# Substitutions at the interface between an antibody Fv and a DUF771 protein

The surface covered by the binder combined a helical patch, bearing aromatic and aliphatic side chains, with a neighboring loop rich in proline and arginine. It belonged to a DUF771 domain-containing protein from Sporolactobacillus, of which the sequence below may represent one domain.

Target sequence: MEQDKTFWNFKDLEQHTGYKYLWLTRNILFRPEWRKKLDADNGGPVFYPRRPGQRWKFIAEPMEQFLKDNFKDLFREAG

Starting antibody Fv: VH: EVKLLESGGGLVKPGGSLKLSCTASGIIYDDDEMSWVRQIPEKRLEWVASISNNGETKYPDSVAGRFTISRDNVRNILYLQMSSLRSEDTALYYCARNSAFAYWGQGTLVTVSS VL: DIVMTQAAFSNPVTLGTSASISCRSTKSDNELGDVNYLYWYLQKPGQSPQLLIYQLILRASGVPNRFSSSGSGTDFTLRISRVEAEDVGVYYCAQDNGYGNTFGGGTKLEIK

All structures were models, and whether a substitution strengthened, weakened or preserved binding was computed rather than measured. Numbering is sequential along each chain; binder residues are labelled heavy or light, and unlabelled residues belong to the target.

Initially, light CDR-L2 lay across target Tyr21, Thr25, Phe30 and Pro49. Both chains surrounded Pro52, while heavy Asp30 formed a salt bridge with Arg51. Each round modified the incumbent, the best design so far, and was compared with it.

## Round 1: heavy Asp30→Tyr + Ala100→Asp

Heavy Asp30→Tyr + Ala100→Asp reduced predicted binding, leaving the starting design as incumbent. Heavy Asp30 had paired with Arg51 and hydrogen-bonded to Gln54, while heavy Ala100 had grazed Pro52 and Gly53. The variant could not be placed reliably, so a lost salt bridge and a poorly accommodated charge beside Pro52 remained only possible explanations.

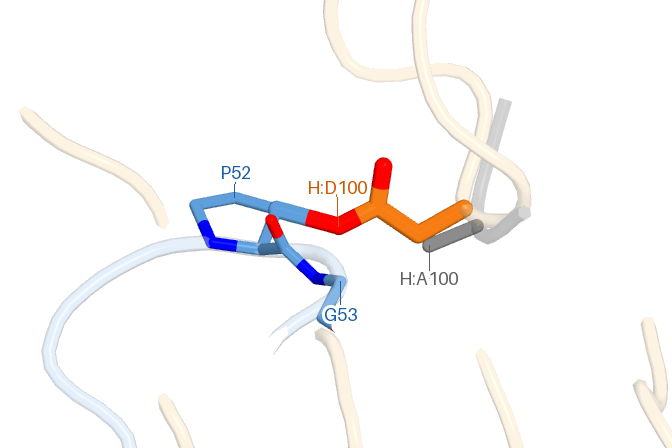
Heavy Ala100→Asp beside target Pro52 and Gly53, with the old side chain gray, the new one orange and target residues blue. The close-ups each come from a single predicted structure, whose polar contacts are dashed; only those that persist from model to model count as bonds in the text.

## Round 2: light Leu58→Phe + Ala60→Val

With light Leu58→Phe + Ala60→Val, the modelled interaction got stronger, and both substitutions were retained. Light Phe58 kept leucine's contacts with Phe30 and Pro49 and also reached Trp56, suggesting that a ring better filled this hydrophobic patch. Light Val60 only brushed Pro52. Elsewhere, light Asp96 gained a salt bridge with Arg55, and light Gln55 lost its hydrogen bond to Trp56.

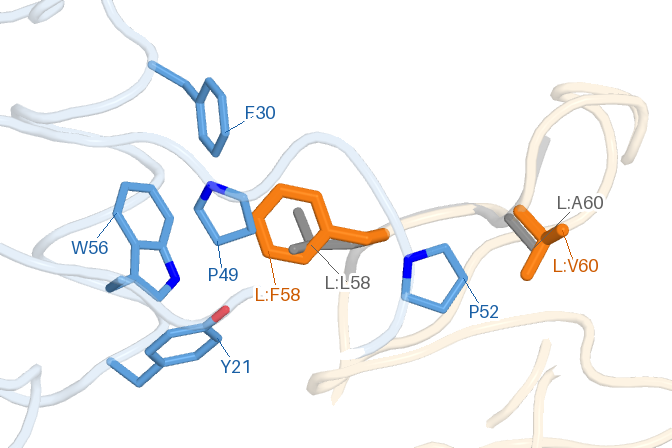
Light Leu58→Phe + Ala60→Val with target Tyr21, Phe30, Pro49, Pro52 and Trp56.

## Round 3: light Asp29→Gln + Tyr54→Val

Predicted affinity decreased sharply with light Asp29→Gln + Tyr54→Val, and the pair was discarded. Light Asp29 had made a backbone hydrogen bond to Lys11. Light Tyr54, a framework residue, had rested against Arg51 and Pro52 and hydrogen-bonded to the Arg51 backbone. Valine lacks that reach and hydroxyl, but no dependable model of the complex emerged to show what was lost.

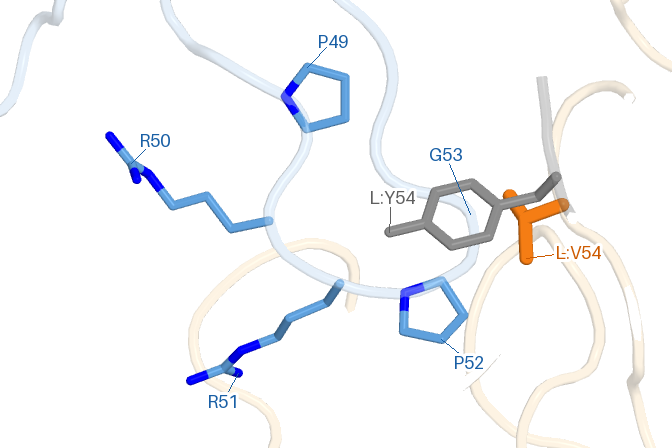
Light Tyr54→Val beside the target loop from Pro49 to Gly53.

## Round 4: light Tyr37→Arg + Phe58→Trp

Light Tyr37→Arg + Phe58→Trp was computed to be highly unfavorable, and the incumbent stood. Light Tyr37 had lain at the edge of Arg55, where another arginine might be repelled, and tryptophan might have crowded Phe30, Pro49 and Trp56. Both ideas were tentative because the variant's placement was uncertain.

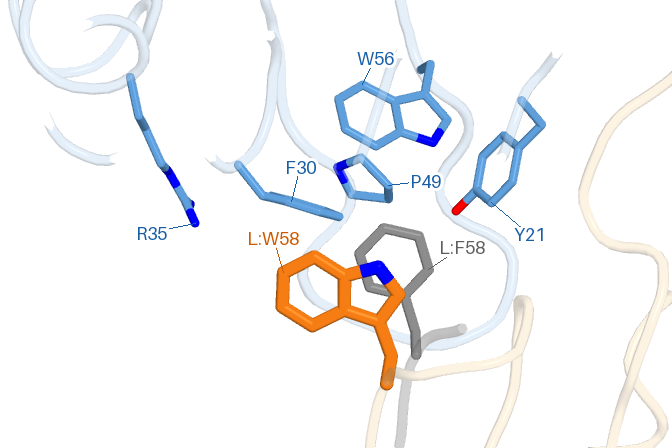
Light Phe58→Trp with target Tyr21, Phe30, Arg35, Pro49 and Trp56.

## Round 5: light Phe58→Asn

Light Phe58→Asn was predicted to impair binding severely and was rejected. Close packing against Phe30, Pro49 and Trp56 gave way to glancing contact with Tyr21 and Phe30, and heavy Asp30 lost its hydrogen bond to Gln54. A small polar amide apparently could not cover this nonpolar surface.

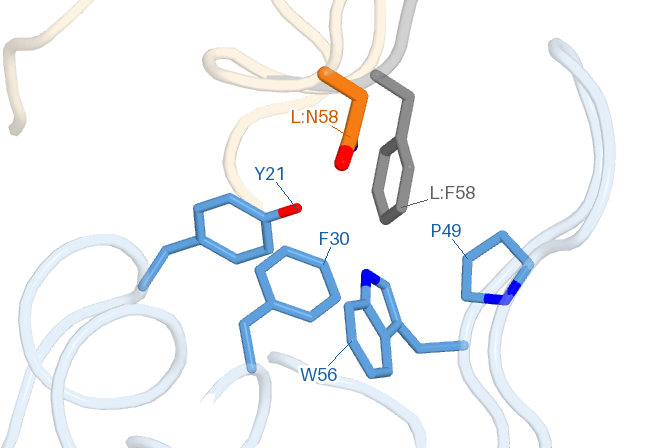
Light Phe58→Asn among target Tyr21, Phe30, Pro49 and Trp56.

## Round 6: heavy Asp31→Glu + light Leu56→Phe

The modelled interaction got weaker with heavy Asp31→Glu + light Leu56→Phe, so neither was kept. Heavy Glu31 exchanged contact with Gly53 for a salt bridge to Arg51, which heavy Tyr29 also reached, but heavy Asp30 lost its hydrogen bond to Gln54. Light Phe56 met Tyr21 and Leu22 as leucine had. These mixed changes did not clearly explain the decline.

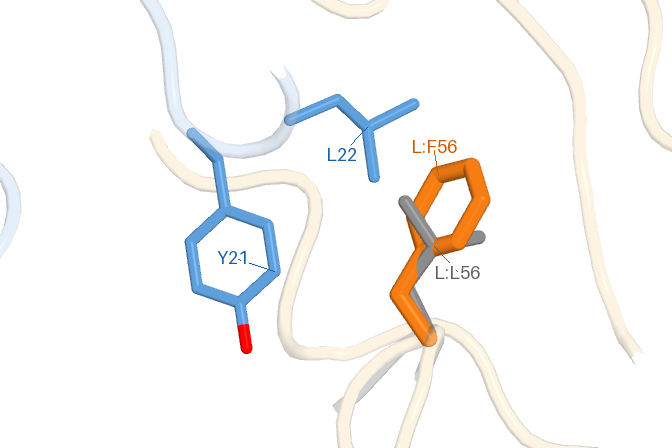
Light Leu56→Phe beside target Tyr21 and Leu22.

## Round 7: light Val35→Gly

Light Val35→Gly improved predicted binding and was carried forward. Valine had made no persistent target contact in the incumbent, and glycine only skimmed Tyr21. Light Asn30 gained a backbone hydrogen bond to Lys11, while light Gln55 lost one to the Gln54 backbone. The benefit was probably indirect, with glycine's flexibility letting CDR-L1 settle differently.

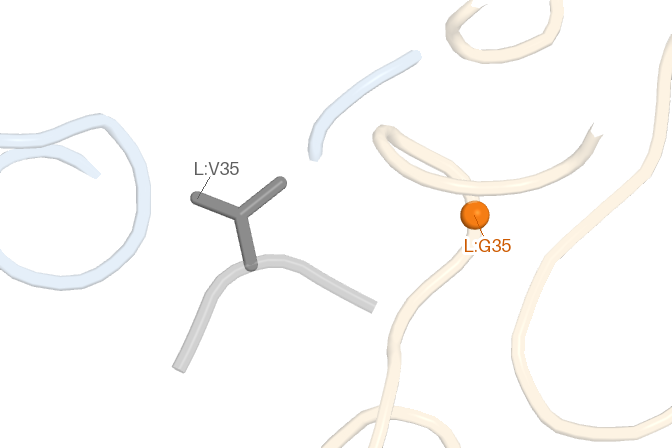
Light Val35→Gly, with the old binder laid onto the new pose and no target residue close enough to draw.

## Round 8: light Leu56→Phe + Ile57→Leu

Light Leu56→Phe + Ile57→Leu greatly reduced predicted binding and was dropped. Light position 56 shifted its contact from Tyr21 to Leu22, light Leu57 still met Tyr21, Thr25 and Phe30, and light Gln55 reached Pro49. Poorer coverage of Tyr21 may have mattered, although the contacts hardly accounted for so large a loss.

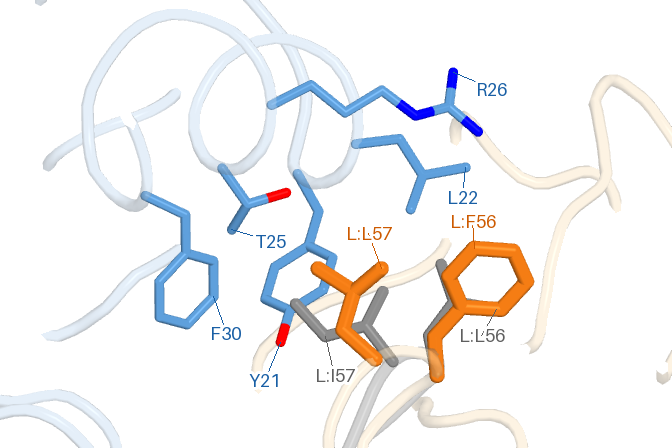
Light Leu56→Phe + Ile57→Leu with target Tyr21, Leu22, Thr25, Arg26 and Phe30.

## Round 9: light Asp34→Gly + Phe58→Ser

Light Asp34→Gly + Phe58→Ser was computed to be strongly unfavorable and was not retained. Light Asp34 had sat near the similarly charged Glu14, but any relief of repulsion came alongside removal of the ring covering Phe30, Pro49 and Trp56. The variant had no reliable bound arrangement, and the two effects could not be separated.

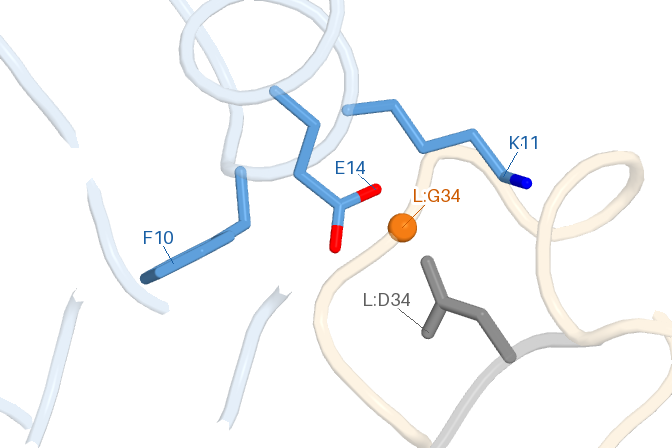
Light Asp34→Gly near target Phe10, Lys11 and Glu14, with the variant laid onto the earlier design's pose.

## Round 10: heavy Asp31→Gly + light Phe58→Ile

After heavy Asp31→Gly + light Phe58→Ile, predicted affinity decreased steeply, and the incumbent remained. Heavy position 31 lost contact with Gly53, while light Ile58 reached Phe30 and Pro49 but missed Trp56. Light Gln55 regained its bond to the Gln54 backbone, but the links from heavy Asp30 to Gln54 and light Asp96 to Arg55 disappeared. Either substitution could have contributed.

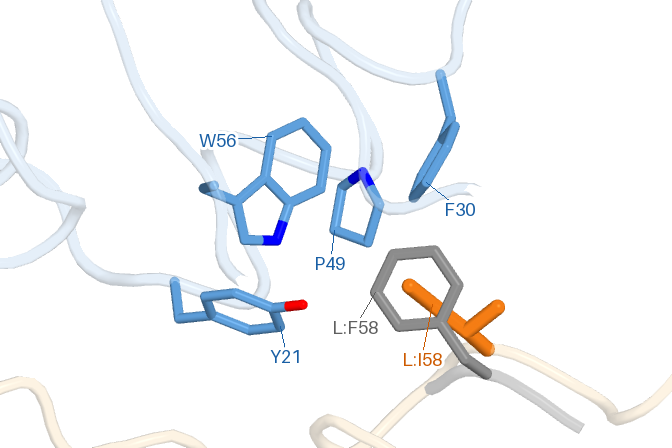
Light Phe58→Ile among target Tyr21, Phe30, Pro49 and Trp56.

## Round 11: heavy Tyr29→Phe + light Asn36→Glu

Heavy Tyr29→Phe + light Asn36→Glu was predicted to improve binding and gave a new incumbent. Heavy position 29 had no lasting target contact before or after. Light Glu36 preserved contact with Tyr21 and extended to Trp56, while light Gln55 gained a hydrogen bond to Arg55. Glutamate's extra length offered a plausible explanation, though it was not tested alone.

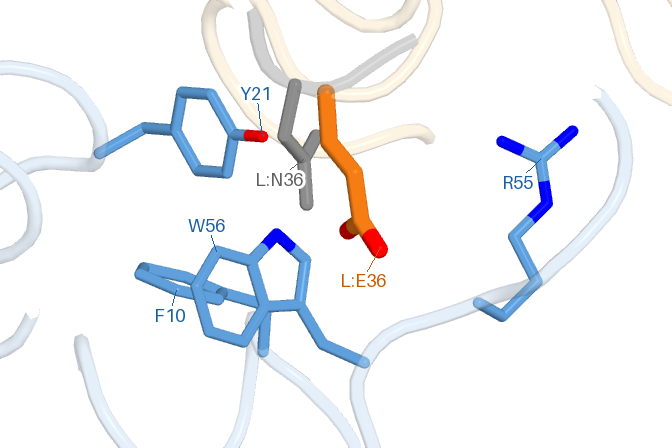
Light Asn36→Glu with target Phe10, Tyr21, Arg55 and Trp56.

## Round 12: light Gly35→Leu + Glu36→Val

With light Gly35→Leu + Glu36→Val, the modelled interaction got much weaker, and both were rejected. Light Leu35 reached Phe10, but light Val36 lost Trp56 and scarcely met Tyr21. Hydrogen bonds to Arg55 from light Tyr39 and light Gln55 also vanished. The hydrophobic pair may have reshaped CDR-L1 at the expense of neighboring contacts.

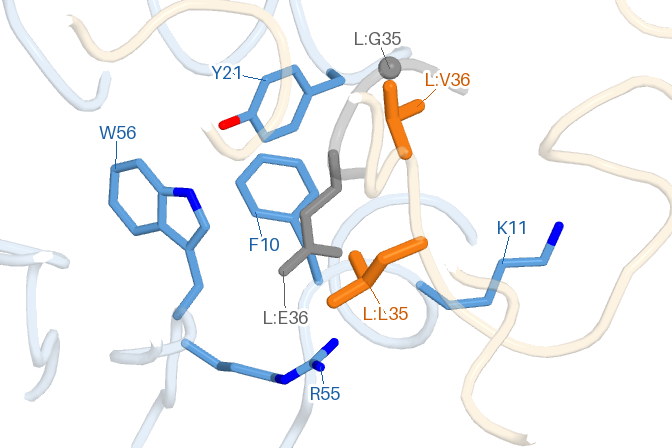
Light Gly35→Leu + Glu36→Val with target Phe10, Lys11, Tyr21, Arg55 and Trp56.

## Round 13: light Asp34→Val

Light Asp34→Val reduced predicted binding substantially and was discarded. Despite its proximity to Glu14, the aspartate had by now settled against Lys20 and hydrogen-bonded to the Tyr21 backbone. Valine kept neither contact, light Gln55 lost its bond to Arg55, and light Leu56 left Leu22. Aspartate's interactions apparently outweighed any repulsion.

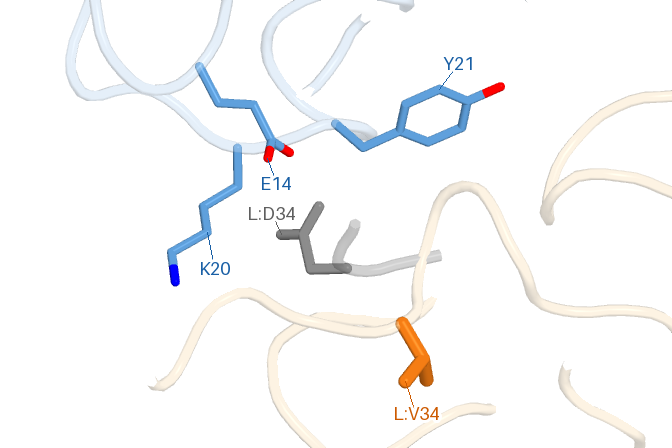
Light Asp34→Val beside target Glu14, Lys20 and Tyr21.

## Round 14: light Phe58→Leu

The reversion light Phe58→Leu was computed to be unfavorable, so phenylalanine stayed. Leucine retained Phe30 and Pro49 but lost Trp56, while light Gln55 traded its hydrogen bond to Arg55 for contact with Pro49. Because light Val60 remained, this round isolated a benefit of phenylalanine, probably its reach to Trp56.

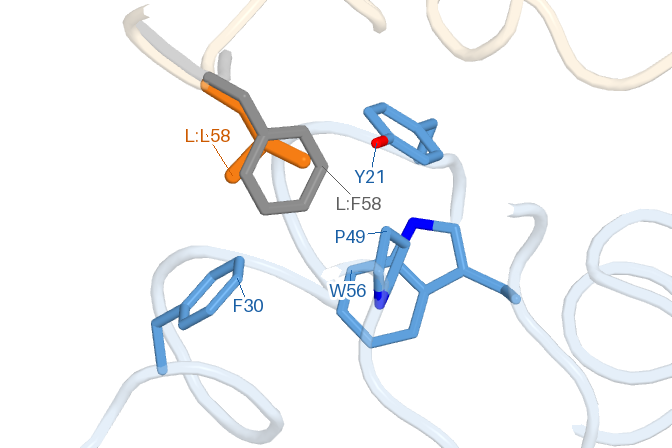
Light Phe58→Leu among target Tyr21, Phe30, Pro49 and Trp56.

## Round 15: light Glu31→Asn + Asp96→Asn

Predicted affinity increased with light Glu31→Asn + Asp96→Asn, and both were adopted. Light position 31, previously without stable contact, gained a backbone hydrogen bond to Asn9, and light Asp34 exchanged its like-charge approach to Glu14 for a backbone hydrogen bond. Light Asn96 gave up the Arg55 salt bridge, light Tyr37 lost its packing with Arg55, and light Glu36 left Trp56. Better seating of CDR-L1 may have outweighed these losses.

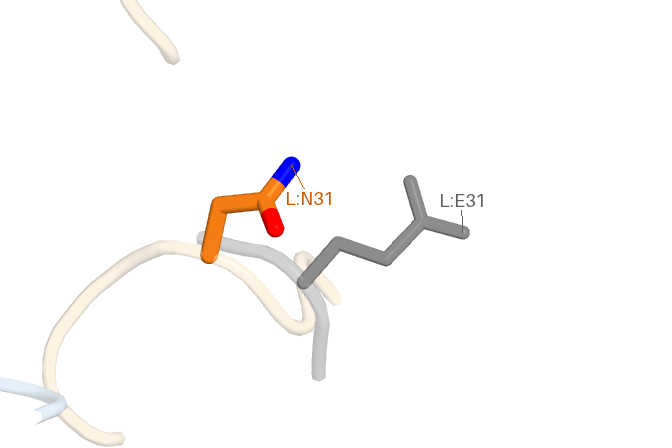
Light Glu31→Asn, with no target residue close enough to draw.

## The accumulated substitutions

The best design combined heavy Tyr29→Phe with light Glu31→Asn + Val35→Gly + Asn36→Glu + Leu58→Phe + Ala60→Val + Asp96→Asn. Its predicted binding was greatly improved over the start, and its interface was modelled with confidence.

Final sequence: VH: EVKLLESGGGLVKPGGSLKLSCTASGIIFDDDEMSWVRQIPEKRLEWVASISNNGETKYPDSVAGRFTISRDNVRNILYLQMSSLRSEDTALYYCARNSAFAYWGQGTLVTVSS VL: DIVMTQAAFSNPVTLGTSASISCRSTKSDNNLGDGEYLYWYLQKPGQSPQLLIYQLIFRVSGVPNRFSSSGSGTDFTLRISRVEAEDVGVYYCAQNNGYGNTFGGGTKLEIK

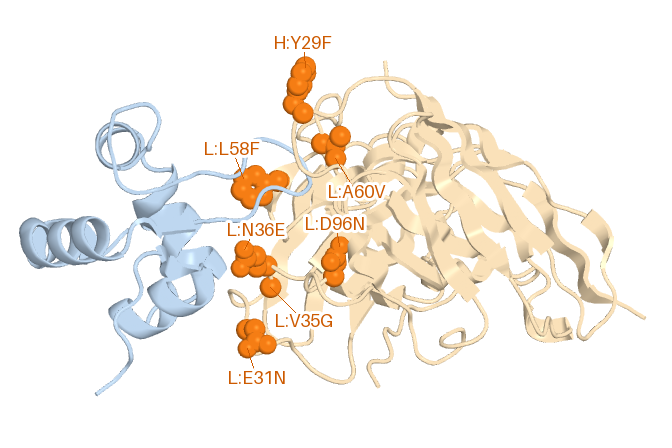
The final complex, with the target pale blue, the binder pale orange and side chains that differ from the start as orange spheres.

The predictions most clearly favored phenylalanine at light 58, against Phe30, Pro49 and Trp56. Leucine was poorer and asparagine much poorer, while tryptophan, serine and isoleucine appeared only in strongly unfavorable pairs. In CDR-L1, they favored aspartate at light 34, beside Lys20, and glycine at light 35, with valine to be avoided at both. Light Asn31 and light Glu36 had support only from paired substitutions.

The remaining interface rested on aliphatic light Leu56 and light Ile57 against Tyr21, a backbone hydrogen bond between light Gln55 and Tyr21, and acidic heavy Asp30 opposite Arg51. Pro52 was enclosed by light Leu51 and Tyr54 together with heavy Asn98, Ala100 and Ala102. Every pair that altered any of these binder residues reduced predicted binding. Overall, the predictions favored preserving this close fit around the target's aromatic patch and loop, and an added salt bridge or a removed like charge was no assurance of improvement.